Interviewer: The target is a TfoX/Sxy family protein from Nitrososphaerota: MKFQKANAEMVSFFDAIAPAAGAGIEKRKMFGYPCRFVNGNLFMGLYNNNMILRLPENDRADFVKLGGKPFEPMPGRIMKEYVLVPKEMIRSRGLKAWIGRSLSYASALPPKQKKAKKKK

The starting design is a 65-residue minibinder: SFDDLSEDGQIVVILSQKLARAERKLKYGKLGEKERREVISSIKLLRKNLKKDKKERAAEIAAAQ

The two are predicted to dock like this:
């Protein structure tokens, strides 16, 4: 009960603000939470009741100055390309712009594909 | 090291550590009934998400440690 109530509001918000599927963008789940991939690369998602974004180093530095945090899901385990979105920024008008930067960054990464079947 | 792992490898390490923590909490923690159910649900979810990826990443993780 508690998990679903706390997650349901964030899931609804995530689905409303995240880019739609199409043009290489896929809806997937990681650890049971909604995520968005572009060309096989994760760029945004939920983790517990937090939103994470994948960003290049300069954008991550700017994001942290605005109240964001490095994504550290366990002590000493920082996923360097990701930031946690603070609750204050969830409601900000600037969030869509940050999501756009995240999508742009991940779109420029090498595509990740399932292994091709062998051809003979 | 953790920083040398692929992203998927890093996720496996993180989720494996969260699973181990939850299992210890269930075994040794003093939990109320509601908290116990929440921990059990978390363990089930962690095991489900780890089942495939843990096997796929085992060699990479061992080499990094």
């Amino acid at each position: 009960m508690k998990f679903q109530k706390a997650n349901a509001e964030m899931v609804s918000f995530f689905d409303a603000i995240a880019p739609a599927a199409g043009a290489g963008i896929e809806k997937r789940k990681m650890f049971g939470y909604p995520c968005r991939f572009v060309n096989g690369n994760l760029f945004m998602g939920l983790y517990n009741n937090n939103m994470i974004l994948r960003l290049p180093e300069n954008d991550r530095a700017d994001f942290v100055k605005l109240g964001g945090k490095p994504f550290e899901p366990m002590p000493g385990r920082i996923m360097k390309e990701y930031v946690l979105v603070p609750k204050e920024m969830i409601r900000s008008r600037g969030l869509k712009a940050w999501i756009g930067r995240s999508l742009s960054y991940a779109s420029a990464l090498p595509p990740k594909q399932k292994k091709a079947k062998k051809k003979k | 090291s953790f920083d040398d792992l692929s992203e998927d490898g890093q996720i496996v390490v993180i989720l494996s550590q969260k699973l181990a923590r939850a299992e210890r909490k269930l075994k040794y923690g003093k939990l109320g009934e509601k908290e116990r159910r929440e921990v059990i649900s978390s363990i089930k979810l962690l095991r489900k998400n780890l089942k495939k990826d843990k096997k796929e990443r085992a060699a990479e993780i061992a080499a990094a440690q």

How does it sit?

Designer: All structures and outcomes here come from prediction, not measurement, and real binding may differ. The binder's first helix lays Ile11, Ile14 and Leu15 across target Met30, Phe31, Pro73 and Met79, while its Glu7 pairs with target Arg54. The preceding loop reaches target Arg77 and Lys80, and the second helix meets target Phe31.

Interviewer: Is D3E good or bad for binding?

Designer: Binder Asp3, in that loop, forms a salt bridge with target Lys80. The prediction is bad, with no reliable placement of the binder. The charge is conserved, so length may matter.

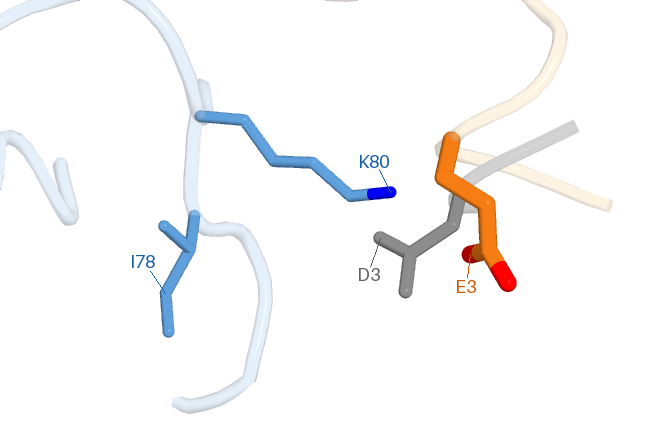
D3E near target Ile78 and Lys80, with the old side chain gray, the new one orange and target residues blue. These views use one predicted model apiece and draw its polar contacts as dashes; some don't hold up in repeat predictions, and the text doesn't count them.

Interviewer: What is the expected effect of L46W?

Designer: Binder Leu46, on the second helix, has no consistent target contact. The replacement is expected to diminish binding. The pose becomes uncertain, perhaps because tryptophan is too bulky.

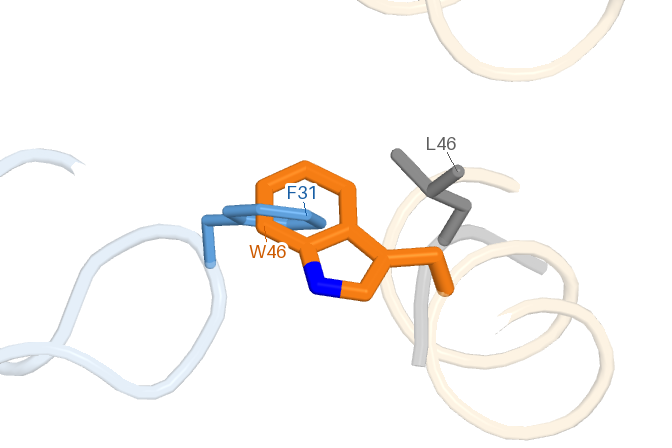
L46W overlaid on the earlier pose, near target Phe31.

Interviewer: Which way does F2E/E7P shift affinity?

Designer: Binder Phe2 rests on target Arg77, and binder Glu7 engages target Arg54, Met79 and Tyr82. Predicted affinity drops sharply, and no dependable pose remains. Proline removes a charge and could distort the helix, but either replacement might be responsible.

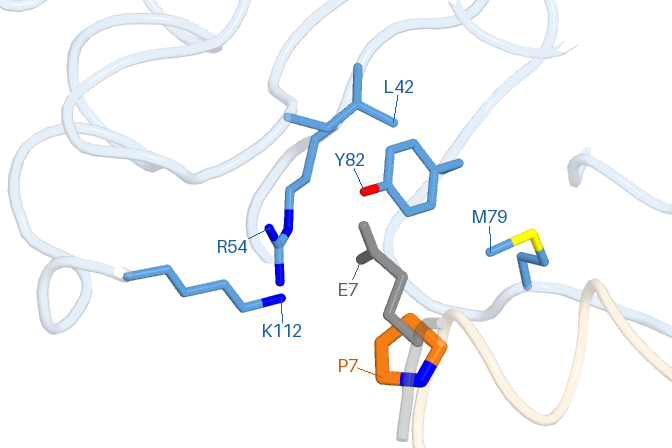
E7P overlaid on the earlier pose, near target Arg54, Met79 and Tyr82.

Interviewer: Is I14Y good or bad?

Designer: Binder Ile14 nestles among target Pro73, Arg77 and Met79. Very bad, by the prediction, which cannot settle the binder in place. A large, polar-tipped ring probably fits poorly there.

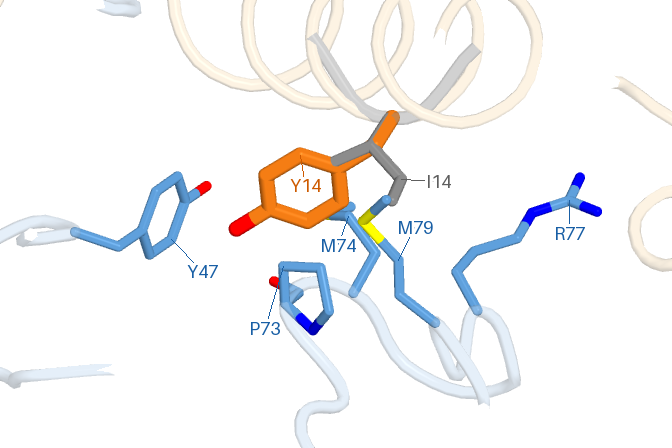
I14Y overlaid on the earlier pose, near target Pro73, Arg77 and Met79.

Interviewer: What should D3E/E38K do?

Designer: Binder Asp3 pairs with target Lys80, while Glu38 on the second helix grazes target Lys2. Expect weaker binding and an uncertain pose. D3E alone does likewise, so the role of E38K is unclear.

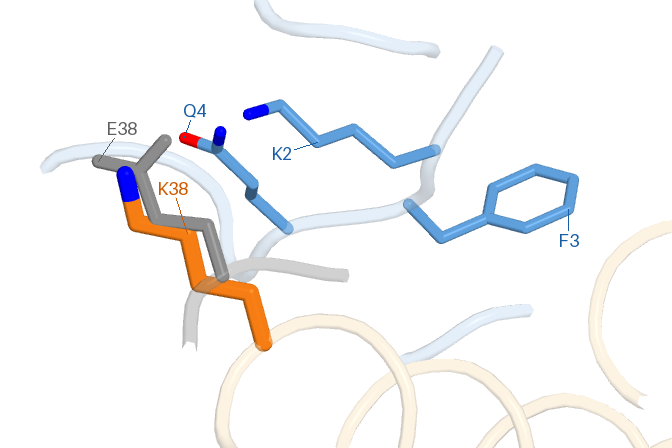
E38K near target Lys2, Phe3 and Gln4.

Interviewer: Where does Q10V send affinity?

Designer: Binder Gln10, on the first helix, only brushes target Met79. Predicted affinity falls steeply, with no trustworthy placement. That faint contact does not explain the loss.

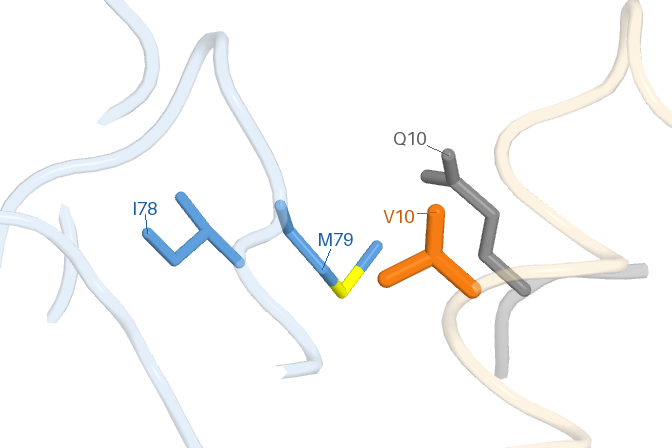
Q10V overlaid on the earlier pose, near target Ile78 and Met79.

Interviewer: Good or bad: S42Y?

Designer: Binder Ser42, on the second helix, just reaches target Phe3. The computed result is very bad, and the pose is unresolved. There may be room only for a small residue.

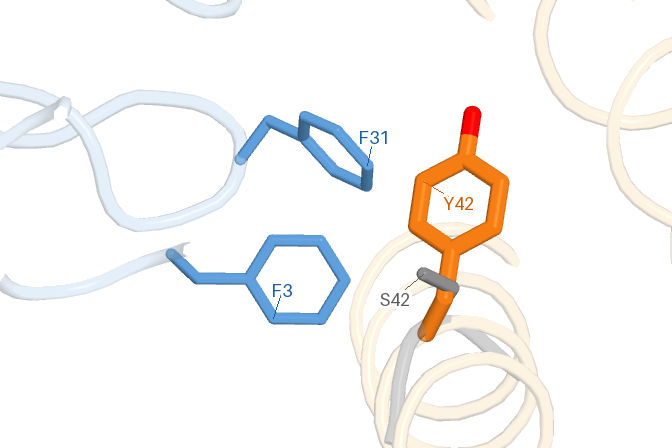
S42Y overlaid on the earlier pose, near target Phe3 and Phe31.

Interviewer: What do you expect from F2E alone?

Designer: The binder's Phe2 ring lies against target Arg77. Binding is expected to diminish greatly, again without a reliable pose, so this replacement could account for the F2E/E7P loss. An opposite charge apparently cannot substitute for a ring against arginine's flat face.

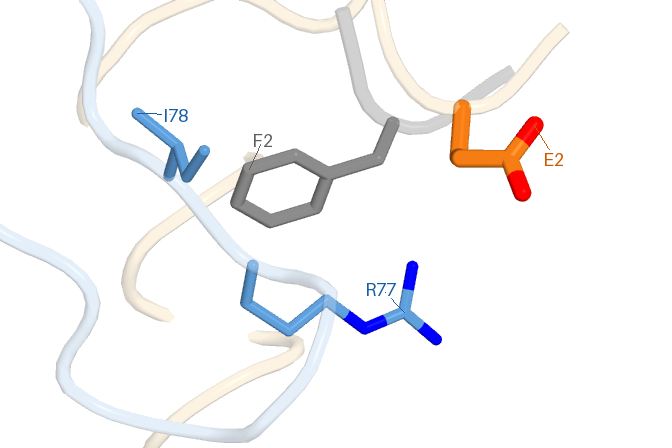
F2E overlaid on the earlier pose, near target Arg77 and Ile78.

Interviewer: Predict the direction for Q17D/R21V.

Designer: On the first helix, Gln17 touches target Met74 and hydrogen-bonds to target Arg77, while binder Arg21 skims target Met74 and Pro75. Predicted affinity rises, and this becomes the working design. Binder Asp17 keeps the methionine contact and forms a salt bridge with target Arg77, which binder Val13 now also meets. Binder Val21 hardly reaches the target. The charge pair plausibly helps, though neither replacement is isolated.

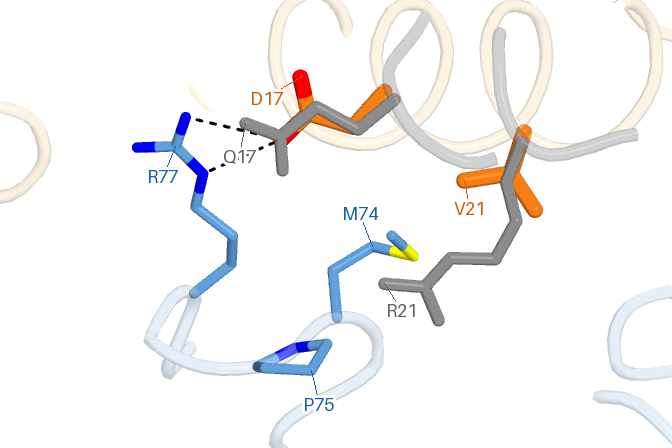
Q17D/R21V near target Met74, Pro75 and Arg77.

Interviewer: Is K18F good or bad?

Designer: Binder Lys18, on the first helix, contacts target Phe3, Tyr47, Pro73 and Met74, hydrogen-bonding to the tyrosine and the proline's backbone. Neither, as predicted binding is about the same, so lysine stays. The ring keeps those neighbours and adds target Met1, perhaps offsetting the lost hydrogen bonds.

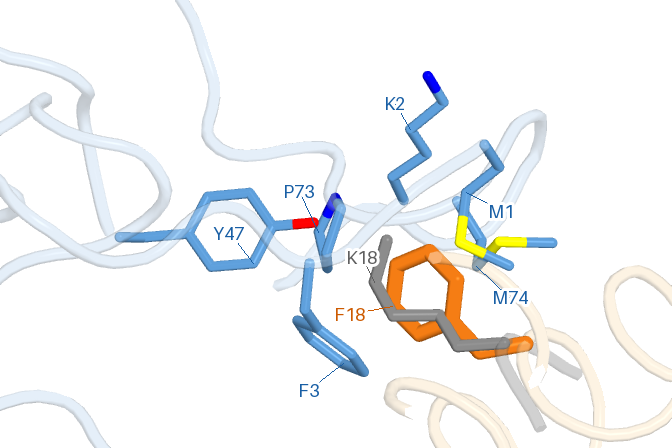
K18F near target Met1, Phe3, Tyr47, Pro73 and Met74.

Interviewer: What effect should F2N have?

Designer: Binder Phe2 still leans on target Arg77. Expect much weaker binding, with no convincing pose. A neutral polar residue fares as poorly as glutamate, suggesting that the ring matters.

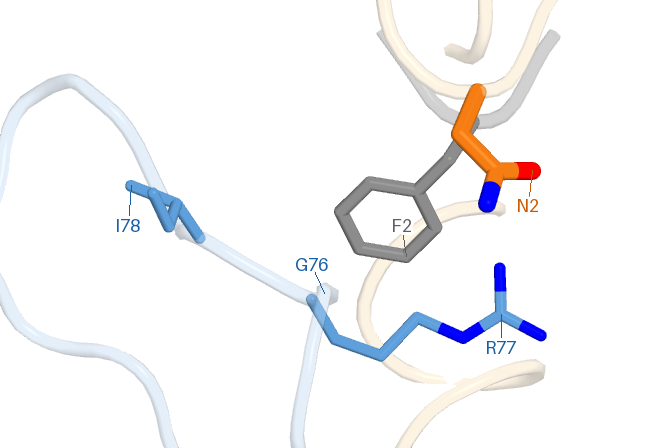
F2N overlaid on the earlier pose, near target Gly76, Arg77 and Ile78.

Interviewer: Which way does N49E move affinity?

Designer: Binder Asn49, on the second helix, sits against target Phe31. Strongly upward in the prediction, and the replacement is kept. Glutamate touches target Phe3 and Phe31 and hydrogen-bonds to the backbone of target Gly32, so its longer reach probably anchors this helix. Binder Gln10 gains contact with target Met79, and binder Leu15 with target Phe3. Binder Lys18 trades packing against target Tyr47 for a hydrogen bond to the target's Lys2 backbone.

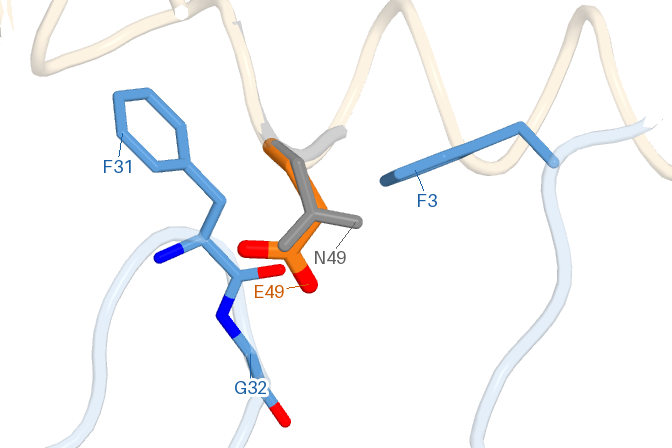
N49E near target Phe3, Phe31 and Gly32, with the old binder overlaid on the new pose.

Interviewer: Good or bad: F2Y/D8Y?

Designer: Binder Phe2 covers target Arg77, and Asp8 on the first helix grazes target Met30 and Phe31. Neither, by the prediction, so the working design stands. Binder Tyr2 keeps the arginine contact and adds packing and a backbone hydrogen bond at target Ile78, while binder Tyr8 meets target Phe31. Packing lost at binder Asp3, Gln10 and Val12 may cancel the gains.

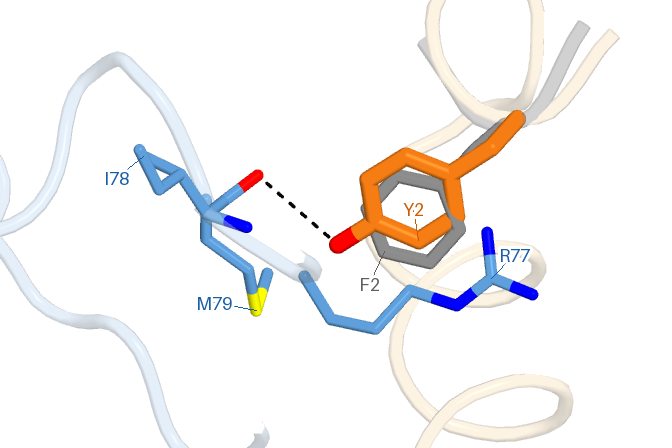
F2Y near target Arg77, Ile78 and Met79.

Interviewer: What is expected of I11M?

Designer: Binder Ile11 lies against target Phe31 and Met79. The replacement is expected to enhance binding and joins the working design. Methionine retains both contacts and reaches target Tyr47, its flexible chain probably filling this hydrophobic patch better. Binder Asp8 also gains a salt bridge with target Arg28.

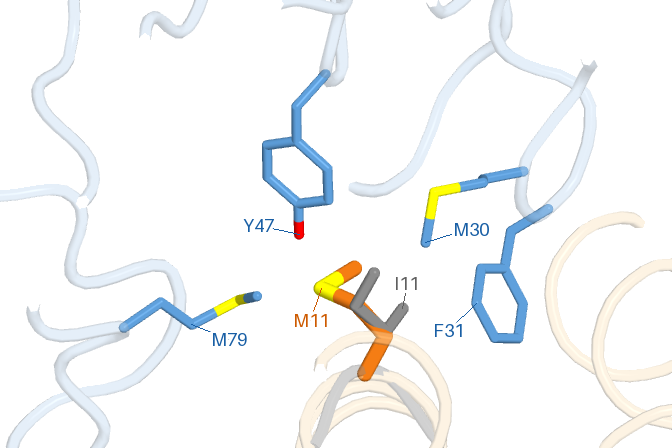
I11M near target Phe31, Tyr47 and Met79.

Interviewer: And the direction for L46Q?

Designer: Binder Leu46 now rests on target Phe3. Downward: predicted affinity drops, so leucine stays. Glutamine keeps the contact, but a polar amide likely suits that ring less. Binder Lys18 also switches a backbone hydrogen bond from target Lys2 to Met1.

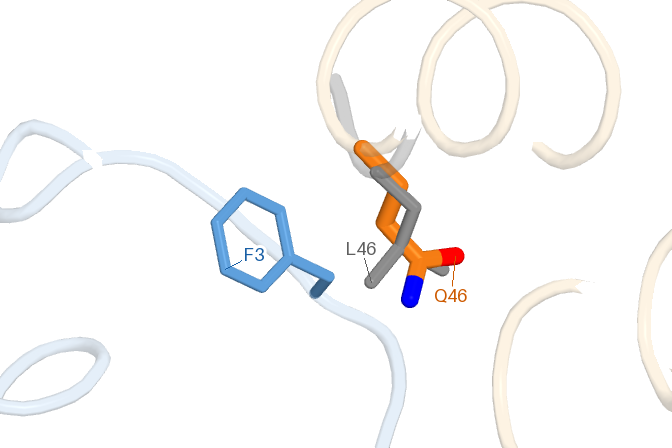
L46Q near target Phe3.

Interviewer: Is V12S/L45F good or bad?

Designer: Val12 on the first helix touches target Phe31, and Leu45 on the second lies along target Phe3, Gln4 and Lys5. The variant is predicted to be bad for binding and is dropped. Those contacts persist, and the new ring adds target Tyr33, but binder Lys18 loses its hold on target Met1 and Lys2. Serine's polarity or phenylalanine's bulk could be responsible.

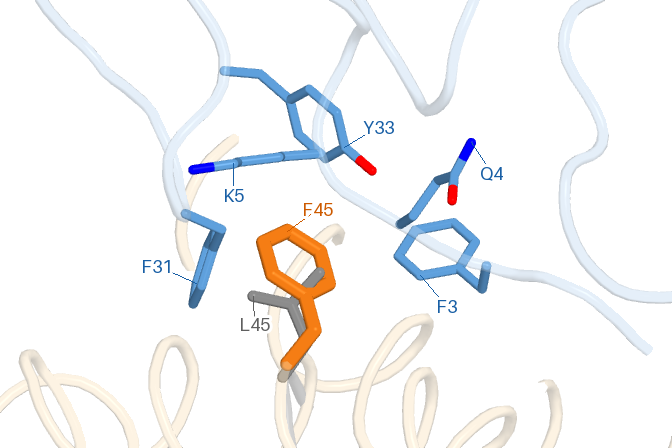
L45F near target Phe3, Gln4, Lys5 and Tyr33.

Interviewer: Which design is best overall?

Designer: The one carrying I11M/Q17D/R21V/N49E, predicted to bind far better than the start, with a confidently modelled interface: SFDDLSEDGQMVVILSDKLAVAERKLKYGKLGEKERREVISSIKLLRKELKKDKKERAAEIAAAQ

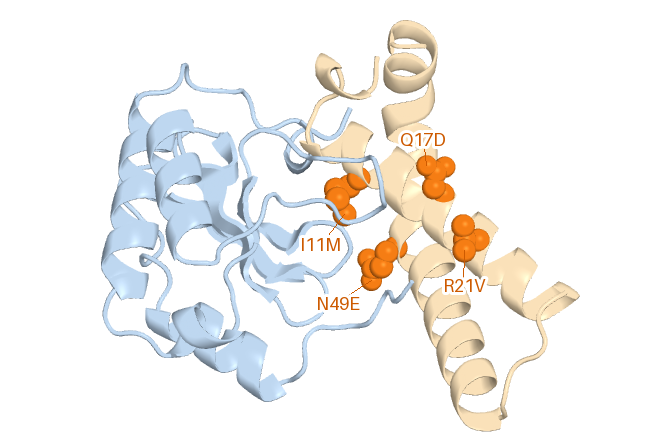
The final complex, with the target pale blue, the binder pale orange and side chains that differ from the start as orange spheres.

Interviewer: What does this target want from a binder?

Designer: The predictions favor a hydrophobic centre, with binder Met11, Ile14, Leu15, Leu45 and Leu46 covering target Phe3, Phe31, Tyr47 and Met79. Around it they favor acidic residues: binder Asp3, Glu7, Asp8 and Asp17 pair with target Lys80, Arg54, Arg28 and Arg77, respectively. Binder position 2 appears to need an aromatic ring against target Arg77, and position 49 does best with a glutamate reaching the target's Gly32 backbone. Position 18 accepts lysine or phenylalanine.

On the binder, they argue against small polar or acidic residues at position 2, glutamate at 3, valine at 10, bulky rings at 14, 42 and 46, and glutamine at 46.